A binder at this site has to cover greasy side chains without stranding the polar groups that lie among them. The target is the type I-E CRISPR-associated protein Cas6/Cse3/CasE from Alphaproteobacteria, and its strands and loops present leucines, prolines and aromatic rings beside arginines and exposed backbone. Burying a nonpolar surface generally pays, while burying a polar group costs something unless it finds a partner. All the structures and binding effects described here come from computation, not experiment.

Target sequence: MSALQLVRIACDRPALMAFAIARRLSDDDLGYALHLALRLRFGDAAPQPFRLEEPPGRPPFVIGYAANGDALGAAHALPPADAALEAIFPSDPECRPMPELWQAGARFRFKVRVRPLVRYGTRIRAERARSATALLPKAGEVDAFLAACDKAEPGKPLDREAVYRDWLTHRLSPAAVLEDARMERVQRVRTRRSRHDGNGTRATQSYEAAFSGTLEVADPGKFADLLARGVGRHGAFGFGMLTLAPPGPKIV

Starting design, a 66-residue minibinder: MTEEEVDELAYKFFKEAVSSGKKITKKKLLKFFKKHGLDEKEQNIFLSYLTAYIFQPILGTPNDDF

Predicted starting complex, target first:
Amino acid sequence: MSALQLVRIACDRPALMAFAIARRLSDDDLGYALHLALRLRFGDAAPQPFRLEEPPGRPPFVIGYAANGDALGAAHALPPADAALEAIFPSDPECRPMPELWQAGARFRFKVRVRPLVRYGTRIRAERARSATALLPKAGEVDAFLAACDKAEPGKPLDREAVYRDWLTHRLSPAAVLEDARMERVQRVRTRRSRHDGNGTRATQSYEAAFSGTLEVADPGKFADLLARGVGRHGAFGFGMLTLAPPGPKIV
Amino acid sequence: MTEEEVDELAYKFFKEAVSSGKKITKKKLLKFFKKHGLDEKEQNIFLSYLTAYIFQPILGTPNDDF
């Protein structure tokens, strides 16, 4: 597998919202709607993992990893079947090659947006499947903090950031060792997606967390794979993209 | 080699990779390291600066506040 391409794609948020509304996918988080828009515009060349960046006072953009930058550019050069897609992605994608070589012991600052879900036991899953009013997470998964609370002794307080940091540590292993991490943001958000049976849409609610910190590469090959796949299983919703920086500011 | 000299090499390598549109392969990196005599620590510093250059223009702002 060749090196990843780091891509940036301008994104018109009003057009994305209109697209989401038309497909009954609008809600607090537009990650799934953005995923569909990317797949419809760019096909198999679409970046995943990805993240929508909305810096204050500047136009939004998607950042992501794609396997083939030439295919991404070629797909964009073709007119889309739906003019709504052209409005969402009005500019040529920008691509930069990522290096194929990583070294064990190399340290990087990182940022990642994650959905800290774990698999849960049959008893809990069966009860949730029978609840008509529950806004279920993805089938067979539950928030890591809920799972920790279910296992904890009564009256023992748990620290949500610590639980999610342990989750992140586990997901980085054995590719990388987490040196430190700070939970910069945590929130419970509602997301809409298409039903698997094709009959309408459904809402889910889950916690998301944004982490920043420092990691050390432990297994270079597995680290490259982790960048390509993303942290966790929810890349289709805009989670799991690791972005990297040097381990501290340059001092002249 | 100084860290500033390694930084300058990383920038030159990055600019050539972007202008050529070619992939940054493991083989190309290893050949470059051998050509310039970089030891293991210098290679790590090089890759860190290269990574910074790759991400900074794509994000649209310097990301020194990571």

In the starting model, the binder's third helix sets Thr51, Phe55 and Ile58 against the target's strands. Its second helix and the preceding loop follow the target loop around Leu101, and its tail reaches the target's Arg109 and Ala245. Every mutation is in the binder, and each candidate is built on and compared with the current lead, at first the starting design.

Would Thr61Ile make a stronger or a weaker candidate for binding the target?

Result: Stronger, the prediction suggests. The binder's Thr61, in the tail, only grazes the target's Arg58, and isoleucine makes no lasting contact at all. Elsewhere, the binder's Asn44 gains packing on the target's Ala106, while its Lys26 loses a backbone hydrogen bond to the target's Glu100. These contacts do not readily explain the gain. This candidate becomes the current lead.

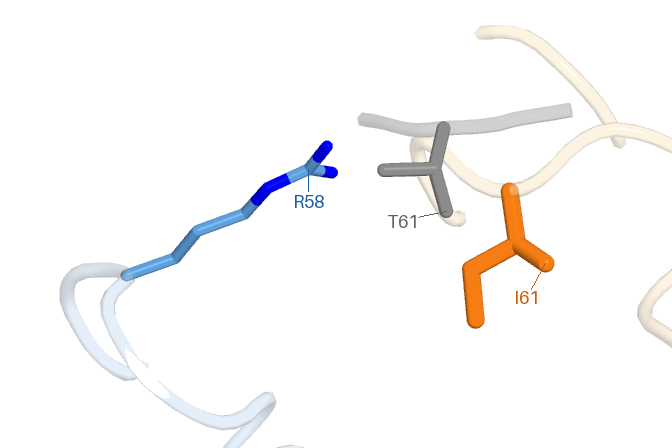
Thr61Ile beside the target's Arg58, with the old side chain gray, the new one orange and target residues blue. Dashes in these pictures mark polar contacts in a single prediction; the discussion ignores those that don't recur across predictions.

Which way does predicted affinity move with Thr25His?

Result: Downward. Thr25, in the loop before the binder's second helix, rests against the target's Glu100. Histidine keeps that contact and adds a hydrogen bond, and the binder's Lys26 recovers its backbone bond to the same glutamate. The contacts leave the loss unexplained, a reminder that extra hydrogen bonds need not improve a design. Thr25 stays.

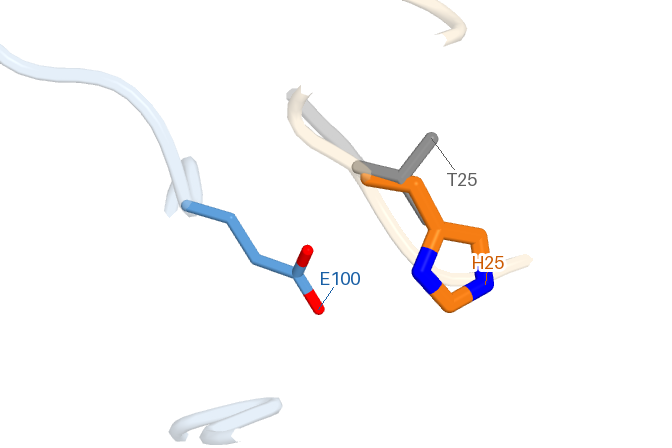
Thr25His and the target's Glu100.

Does Pro57Ser make the binder less effective in the model?

Result: No, it is predicted to bind more effectively. Pro57, late in the third helix, hardly reaches the target's Arg8 and Arg96, whereas serine hydrogen-bonds to Arg96. A small hydroxyl suits an arginine neighbour, and removing proline also frees the backbone, so either may contribute. The binder's Leu59 gains contact with the target's Glu53, though its Phe33 leaves the target's Leu101. Ser57 joins the current lead.

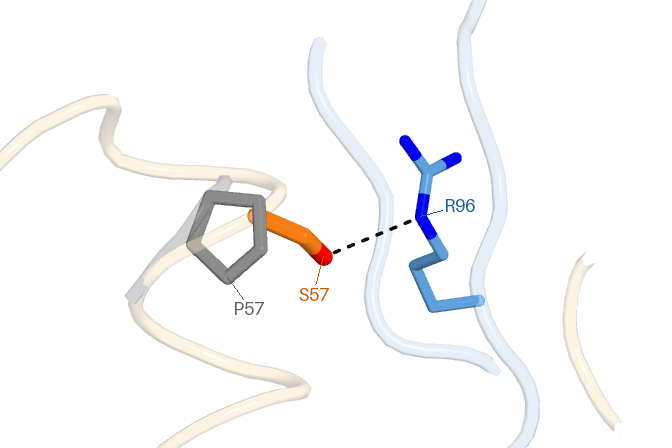
Pro57Ser and the target's Arg96.

Is the Asn63Met variant expected to bind more strongly than the current lead?

Result: No, it comes out about equivalent. In the tail, Asn63 packs on the target's Pro246 and bonds through its backbone to the target's Arg109. Methionine keeps the packing but loses the bond. Elsewhere, a hydrogen bond forms between the binder's Asn44 and the target's Gln103, and one between the binder's Gly60 and the target's Arg58 disappears. The changes may simply cancel, and the lead is unchanged.

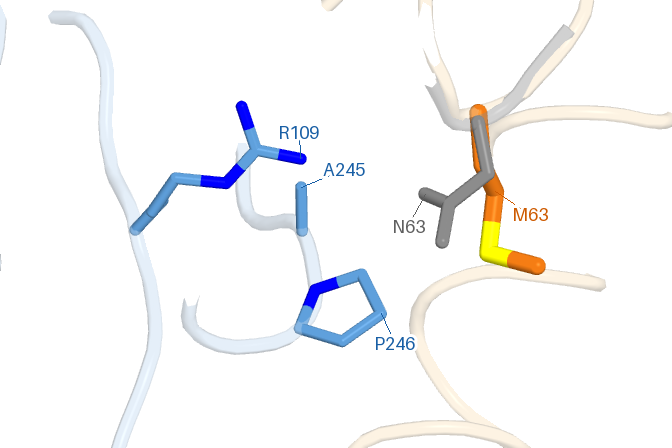
Asn63Met with the target's Arg109, Ala245 and Pro246.

How would modelled binding shift if the binder took on Leu29Phe + Leu47Phe + Ala52Glu?

Result: It would likely weaken a great deal. Position 29, in the second helix, keeps the target's Leu101 and adds its Pro99. In the third helix, position 47 keeps the target's Gln103 and adds its Leu101, while glutamate takes over alanine's contact with the target's Pro246. Meanwhile the binder's Ile24 and Phe55 lose the target's Pro99 and Tyr65, respectively. The rings may crowd the loop, or the charge may sit poorly against proline, but no mutation can be blamed individually. None is kept.

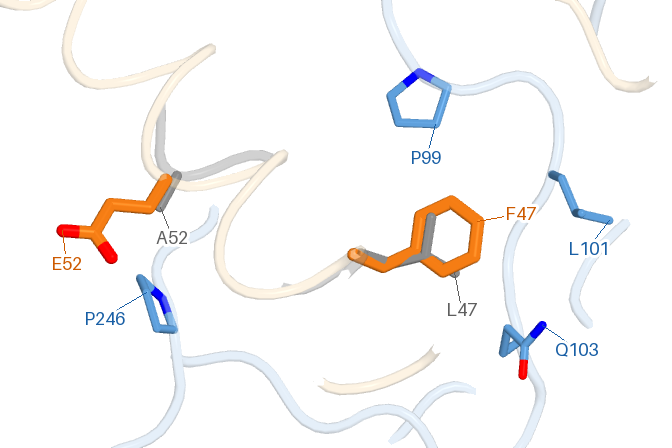
Leu47Phe and Ala52Glu with the target's Pro99, Leu101, Gln103 and Pro246.

Would Asn63Met + Phe66Leu give a stronger or a weaker candidate?

Result: Stronger, according to the model. Met63 again keeps the target's Pro246 and gives up the bond to its Arg109. The binder's terminal Phe66 lies across target residues 109 to 111 and 243 to 245. Leucine retains only Ala245 as a packing partner, but its backbone and that of the binder's Asp65 now bond to the target's Lys111. The binder's Asn44 and Ser48 also pick up the target's Gln103 and Phe108, respectively.

Since Asn63Met alone changes little, the gain points to Leu66, by itself or in partnership with Met63. A smaller terminal side chain may let the tail's backbone settle against the strand. Both mutations enter the current lead.

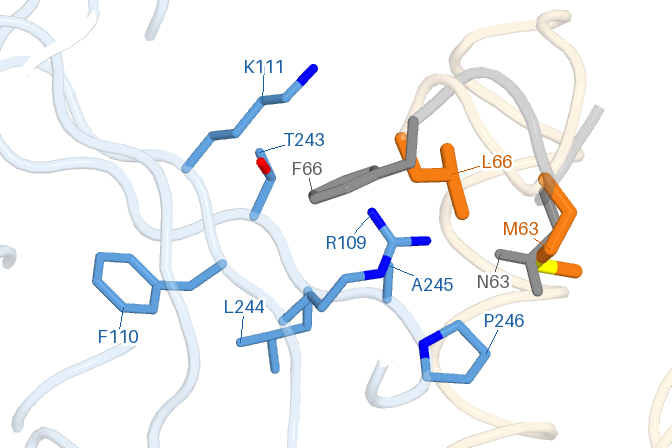
Phe66Leu and Asn63Met with the target's Arg109 to Lys111 and Thr243 to Pro246.

Where does computed affinity go with Thr51Val?

Result: Essentially nowhere. Thr51, in the third helix, sits against the target's Trp102, Phe108 and Leu244. Valine has nearly the same shape, keeps these partners and adds the target's Pro99, which the binder's Ile54 lets go. The binder's Ser48 also loses its bond to the backbone of the target's Arg107. This nonpolar patch appears to accept a methyl or a hydroxyl equally well. Thr51 remains.

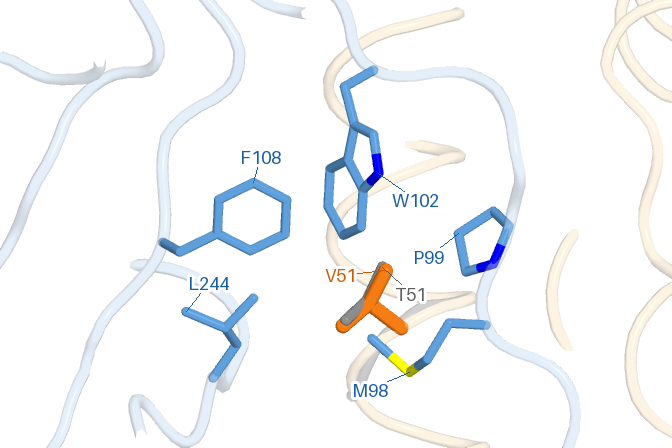
Thr51Val among the target's Met98, Pro99, Trp102, Phe108 and Leu244.

Is Gln43Arg predicted to make the binder less effective?

Result: No, about equally effective in the model. Gln43, early in the third helix, hydrogen-bonds to the target's Gln103, and arginine packs against it instead. The binder's Ile58 gains the target's Cys95 as its Leu59 loses the target's Glu53. The hydrogen bond thus looks dispensable, and the lead keeps Gln43.

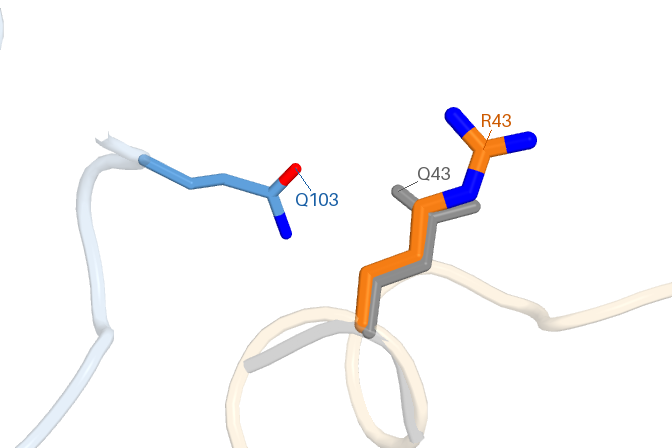
Gln43Arg and the target's Gln103.

Is Asn44Ala + Leu47Asn + Ala52Gly a stronger predicted binder than the current lead?

Result: Yes, it is computed to be stronger. All three positions lie in the third helix. Ala44 keeps asparagine's packing on the target's Ala106 without its bond to the target's Gln103. Where Leu47 only packs on that glutamine, Asn47 bonds to its backbone and also touches the target's Trp102 and Ala106. Gly52 scarcely meets the target's Pro246, whereas alanine packs on both it and Ala245.

Elsewhere, the binder's Thr25 and Lys26 engage the target's Glu100, though its Gln43 and Asp65 lose hydrogen bonds. Smaller side chains may let the helix sit closer, with an amide satisfying the loop's exposed backbone, but the credit belongs to the group. All three are carried forward.

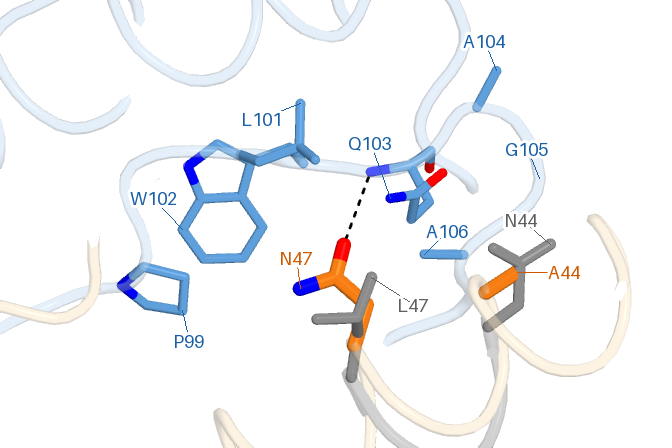
Leu47Asn and Asn44Ala beside the target's Pro99 to Ala106.

What would Tyr11Lys + Lys15Glu + Thr51Val do to predicted binding?

Result: It would probably not shift. Positions 11 and 15, in the first helix, have no steady hold on the target before or after, which may be why their charges matter little. Val51 again adds the target's Pro99 as the binder's Ile54 loses it, and the binder's Ala44 reaches the target's Gly105. The lead stands.

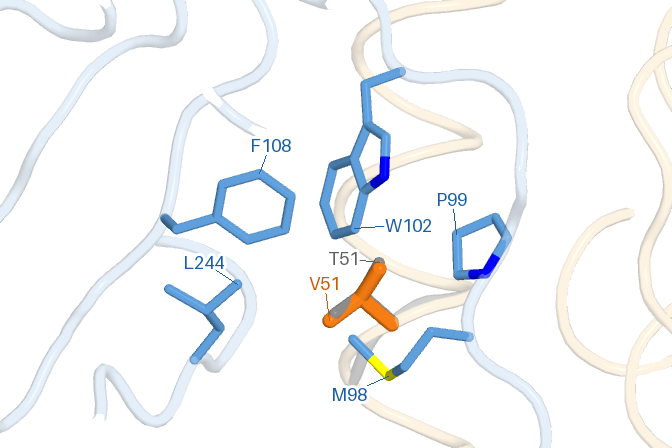
Thr51Val with the target's Met98, Pro99, Trp102, Phe108 and Leu244.

Would Leu38Met + Gln43Arg + Thr51Val be a stronger or a weaker candidate for binding?

Result: Neither; the prediction puts it about level. Position 38, in the loop before the third helix, makes no lasting target contact as leucine or methionine. Arg43 packs on the target's Gln103 as glutamine now does, and Val51 repeats the exchange at the target's Pro99. New contacts from the binder's Phe33 and Ala44 to the target's Gln103 and Gly105 bring no evident benefit. Nothing is adopted.

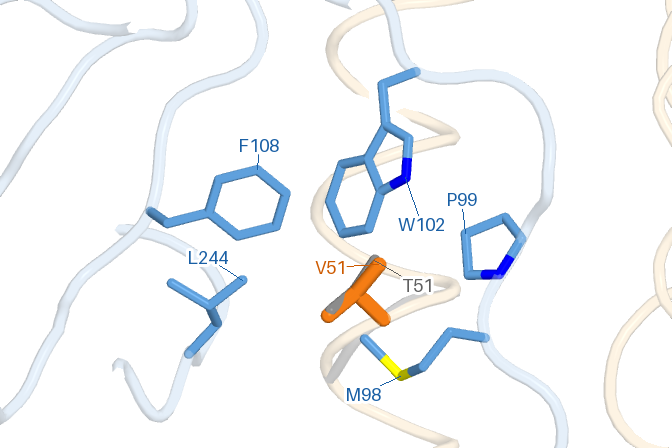
Thr51Val facing the target's Met98, Pro99, Trp102, Phe108 and Leu244.

In which direction does modelled affinity move with Thr25Val + Phe33Met + Ser48Arg?

Result: Sharply downward. Valine loosens position 25's contact with the target's Glu100. Position 33, in the second helix, only brushes the target's loop with either side chain. Ser48, in the third helix, bonds to the backbone of the target's Arg107 and packs on its Phe108. Arginine keeps the packing and reaches the target's Pro247, but loses the bond.

Despite some new contacts elsewhere, the binder's Ile24 loses both its packing on the target's Pro99 and its backbone pairing with the target's Glu100. A long, positive side chain may fit badly near Arg107, or the loop may be disturbed from position 25; this candidate cannot separate the two. It is set aside.

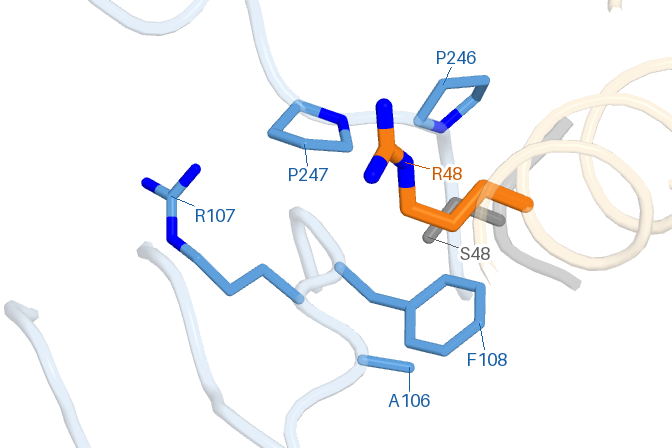
Ser48Arg with the target's Ala106, Arg107, Phe108, Pro246 and Pro247.

Does Leu30Pro + Thr51Asp leave the binder less effective in the model?

Result: Yes, far less effective, by prediction. Leu30, in the second helix, packs on the target's Leu101, and proline loses that contact. Asp51 keeps the target's Phe108 but leaves its Trp102 and Leu244. The whole binder shifts: its Glu3 forms a salt bridge with the target's Arg107, while its Ile24 comes away from the target's Pro97, Pro99 and Glu100. Proline tends to disrupt helices, and a carboxylate is costly to bury among nonpolar groups, so either could be responsible. Neither is retained.

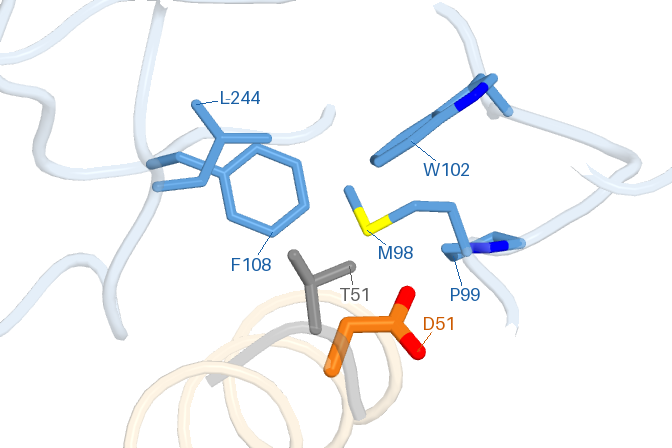
Thr51Asp with the target's Met98, Pro99, Trp102, Phe108 and Leu244.

Is Thr51Val alone, on the present lead, expected to bind more strongly?

Result: No, it is modelled as equivalent. Valine keeps the target's Trp102, Phe108 and Leu244 and again takes over its Pro99 from the binder's Ile54. Passing a contact from one residue to another apparently adds little, even with the helix remodelled nearby. Thr51 stays.

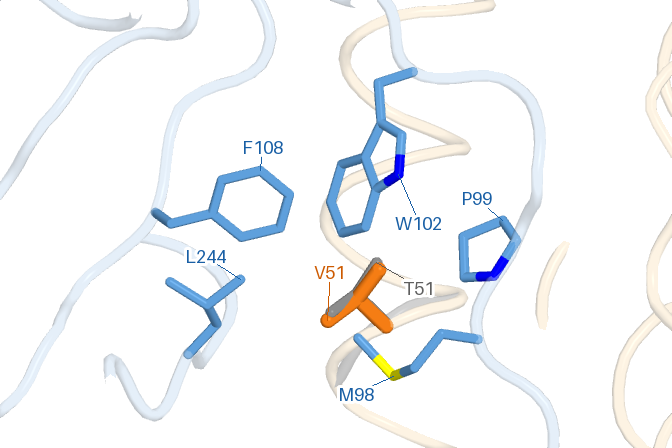
Thr51Val near the target's Met98, Pro99, Trp102, Phe108 and Leu244.

How would computed binding respond to Lys22Asp?

Result: It would probably hold steady. Position 22, in the loop after the first helix, only skims the target's Pro97 with either charge, and so seems too peripheral to matter. The binder's Ser48 and Ile58 add contacts with the target's Pro246 and Glu94, respectively, to no clear effect. Lys22 remains.

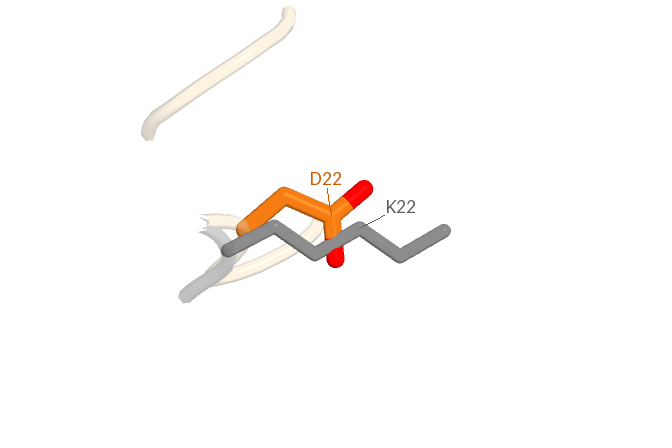
Lys22Asp, with no target residue close enough to be drawn.

Would Lys22Asp + Thr51Val make a stronger or a weaker candidate?

Result: Neither, as far as the prediction can tell. Asp22 stays at the fringe of the target's Pro97, and Val51 again replaces the binder's Ile54 on the target's Pro99. Each is neutral alone, and they show no sign of cooperating. The lead is unchanged.

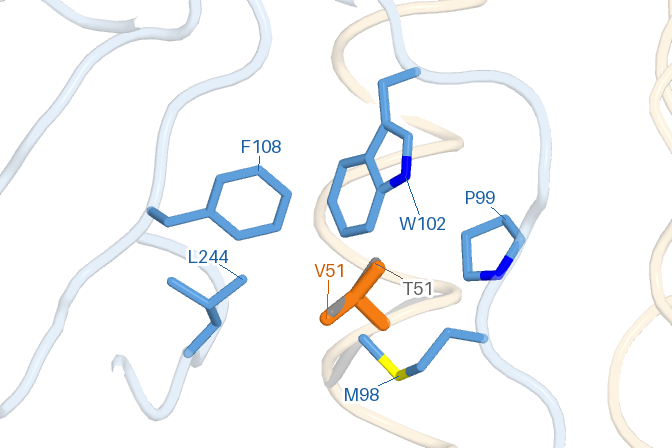
Thr51Val alongside the target's Met98, Pro99, Trp102, Phe108 and Leu244.

The best design overall carries Asn44Ala + Leu47Asn + Ala52Gly + Pro57Ser + Thr61Ile + Asn63Met + Phe66Leu. It is predicted to bind far better than the starting design, and its interface is modelled with confidence.

Final sequence: MTEEEVDELAYKFFKEAVSSGKKITKKKLLKFFKKHGLDEKEQAIFNSYLTGYIFQSILGIPMDDL

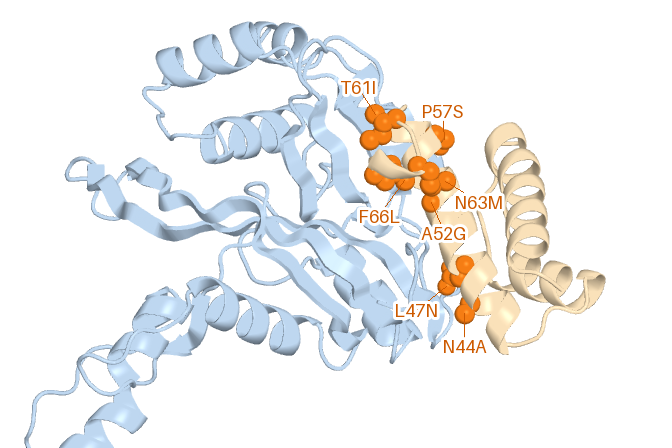
The whole final complex, with the target pale blue, the binder pale orange and the side chains that differ from the start as orange spheres.

What does this target want from a binder? The predictions favor a nonpolar core on the third helix. The binder's Phe55 covers the target's Leu6, Tyr65, Met98, Thr243 and Leu244, with the binder's Ile58 and Leu59 on the adjoining strands, though these three are never varied. Position 51 suits a compact, uncharged side chain, threonine or valine, against the target's Trp102, Phe108 and Leu244. Along the target's Pro97 to Leu101, the best design keeps the binder's Ile24, Leu29 and Leu30, with threonine preferred to histidine at 25. Every large predicted loss includes Ile24 slipping off the target's Pro99.

Around that core, the predictions favor short polar side chains with a partner: the binder's Ser57 for the target's Arg96, and its Asn47 and Ser48 for the backbone of the target's Gln103 and Arg107. Asn47 is supported as part of a set with the small Ala44 and Gly52. In the tail they favor Ile61, for no clear structural reason, and Met63 with Leu66, whose backbones both bond to the target's Arg109 in the final model.

The changes to avoid, each seen only in combination, are aromatic bulk at binder positions 29 and 47, charge at 48, 51 or 52, proline at 30, and Thr25Val with Phe33Met. The substitutions tried at positions 11, 15, 22, 38 and 43 leave predicted binding about where it is.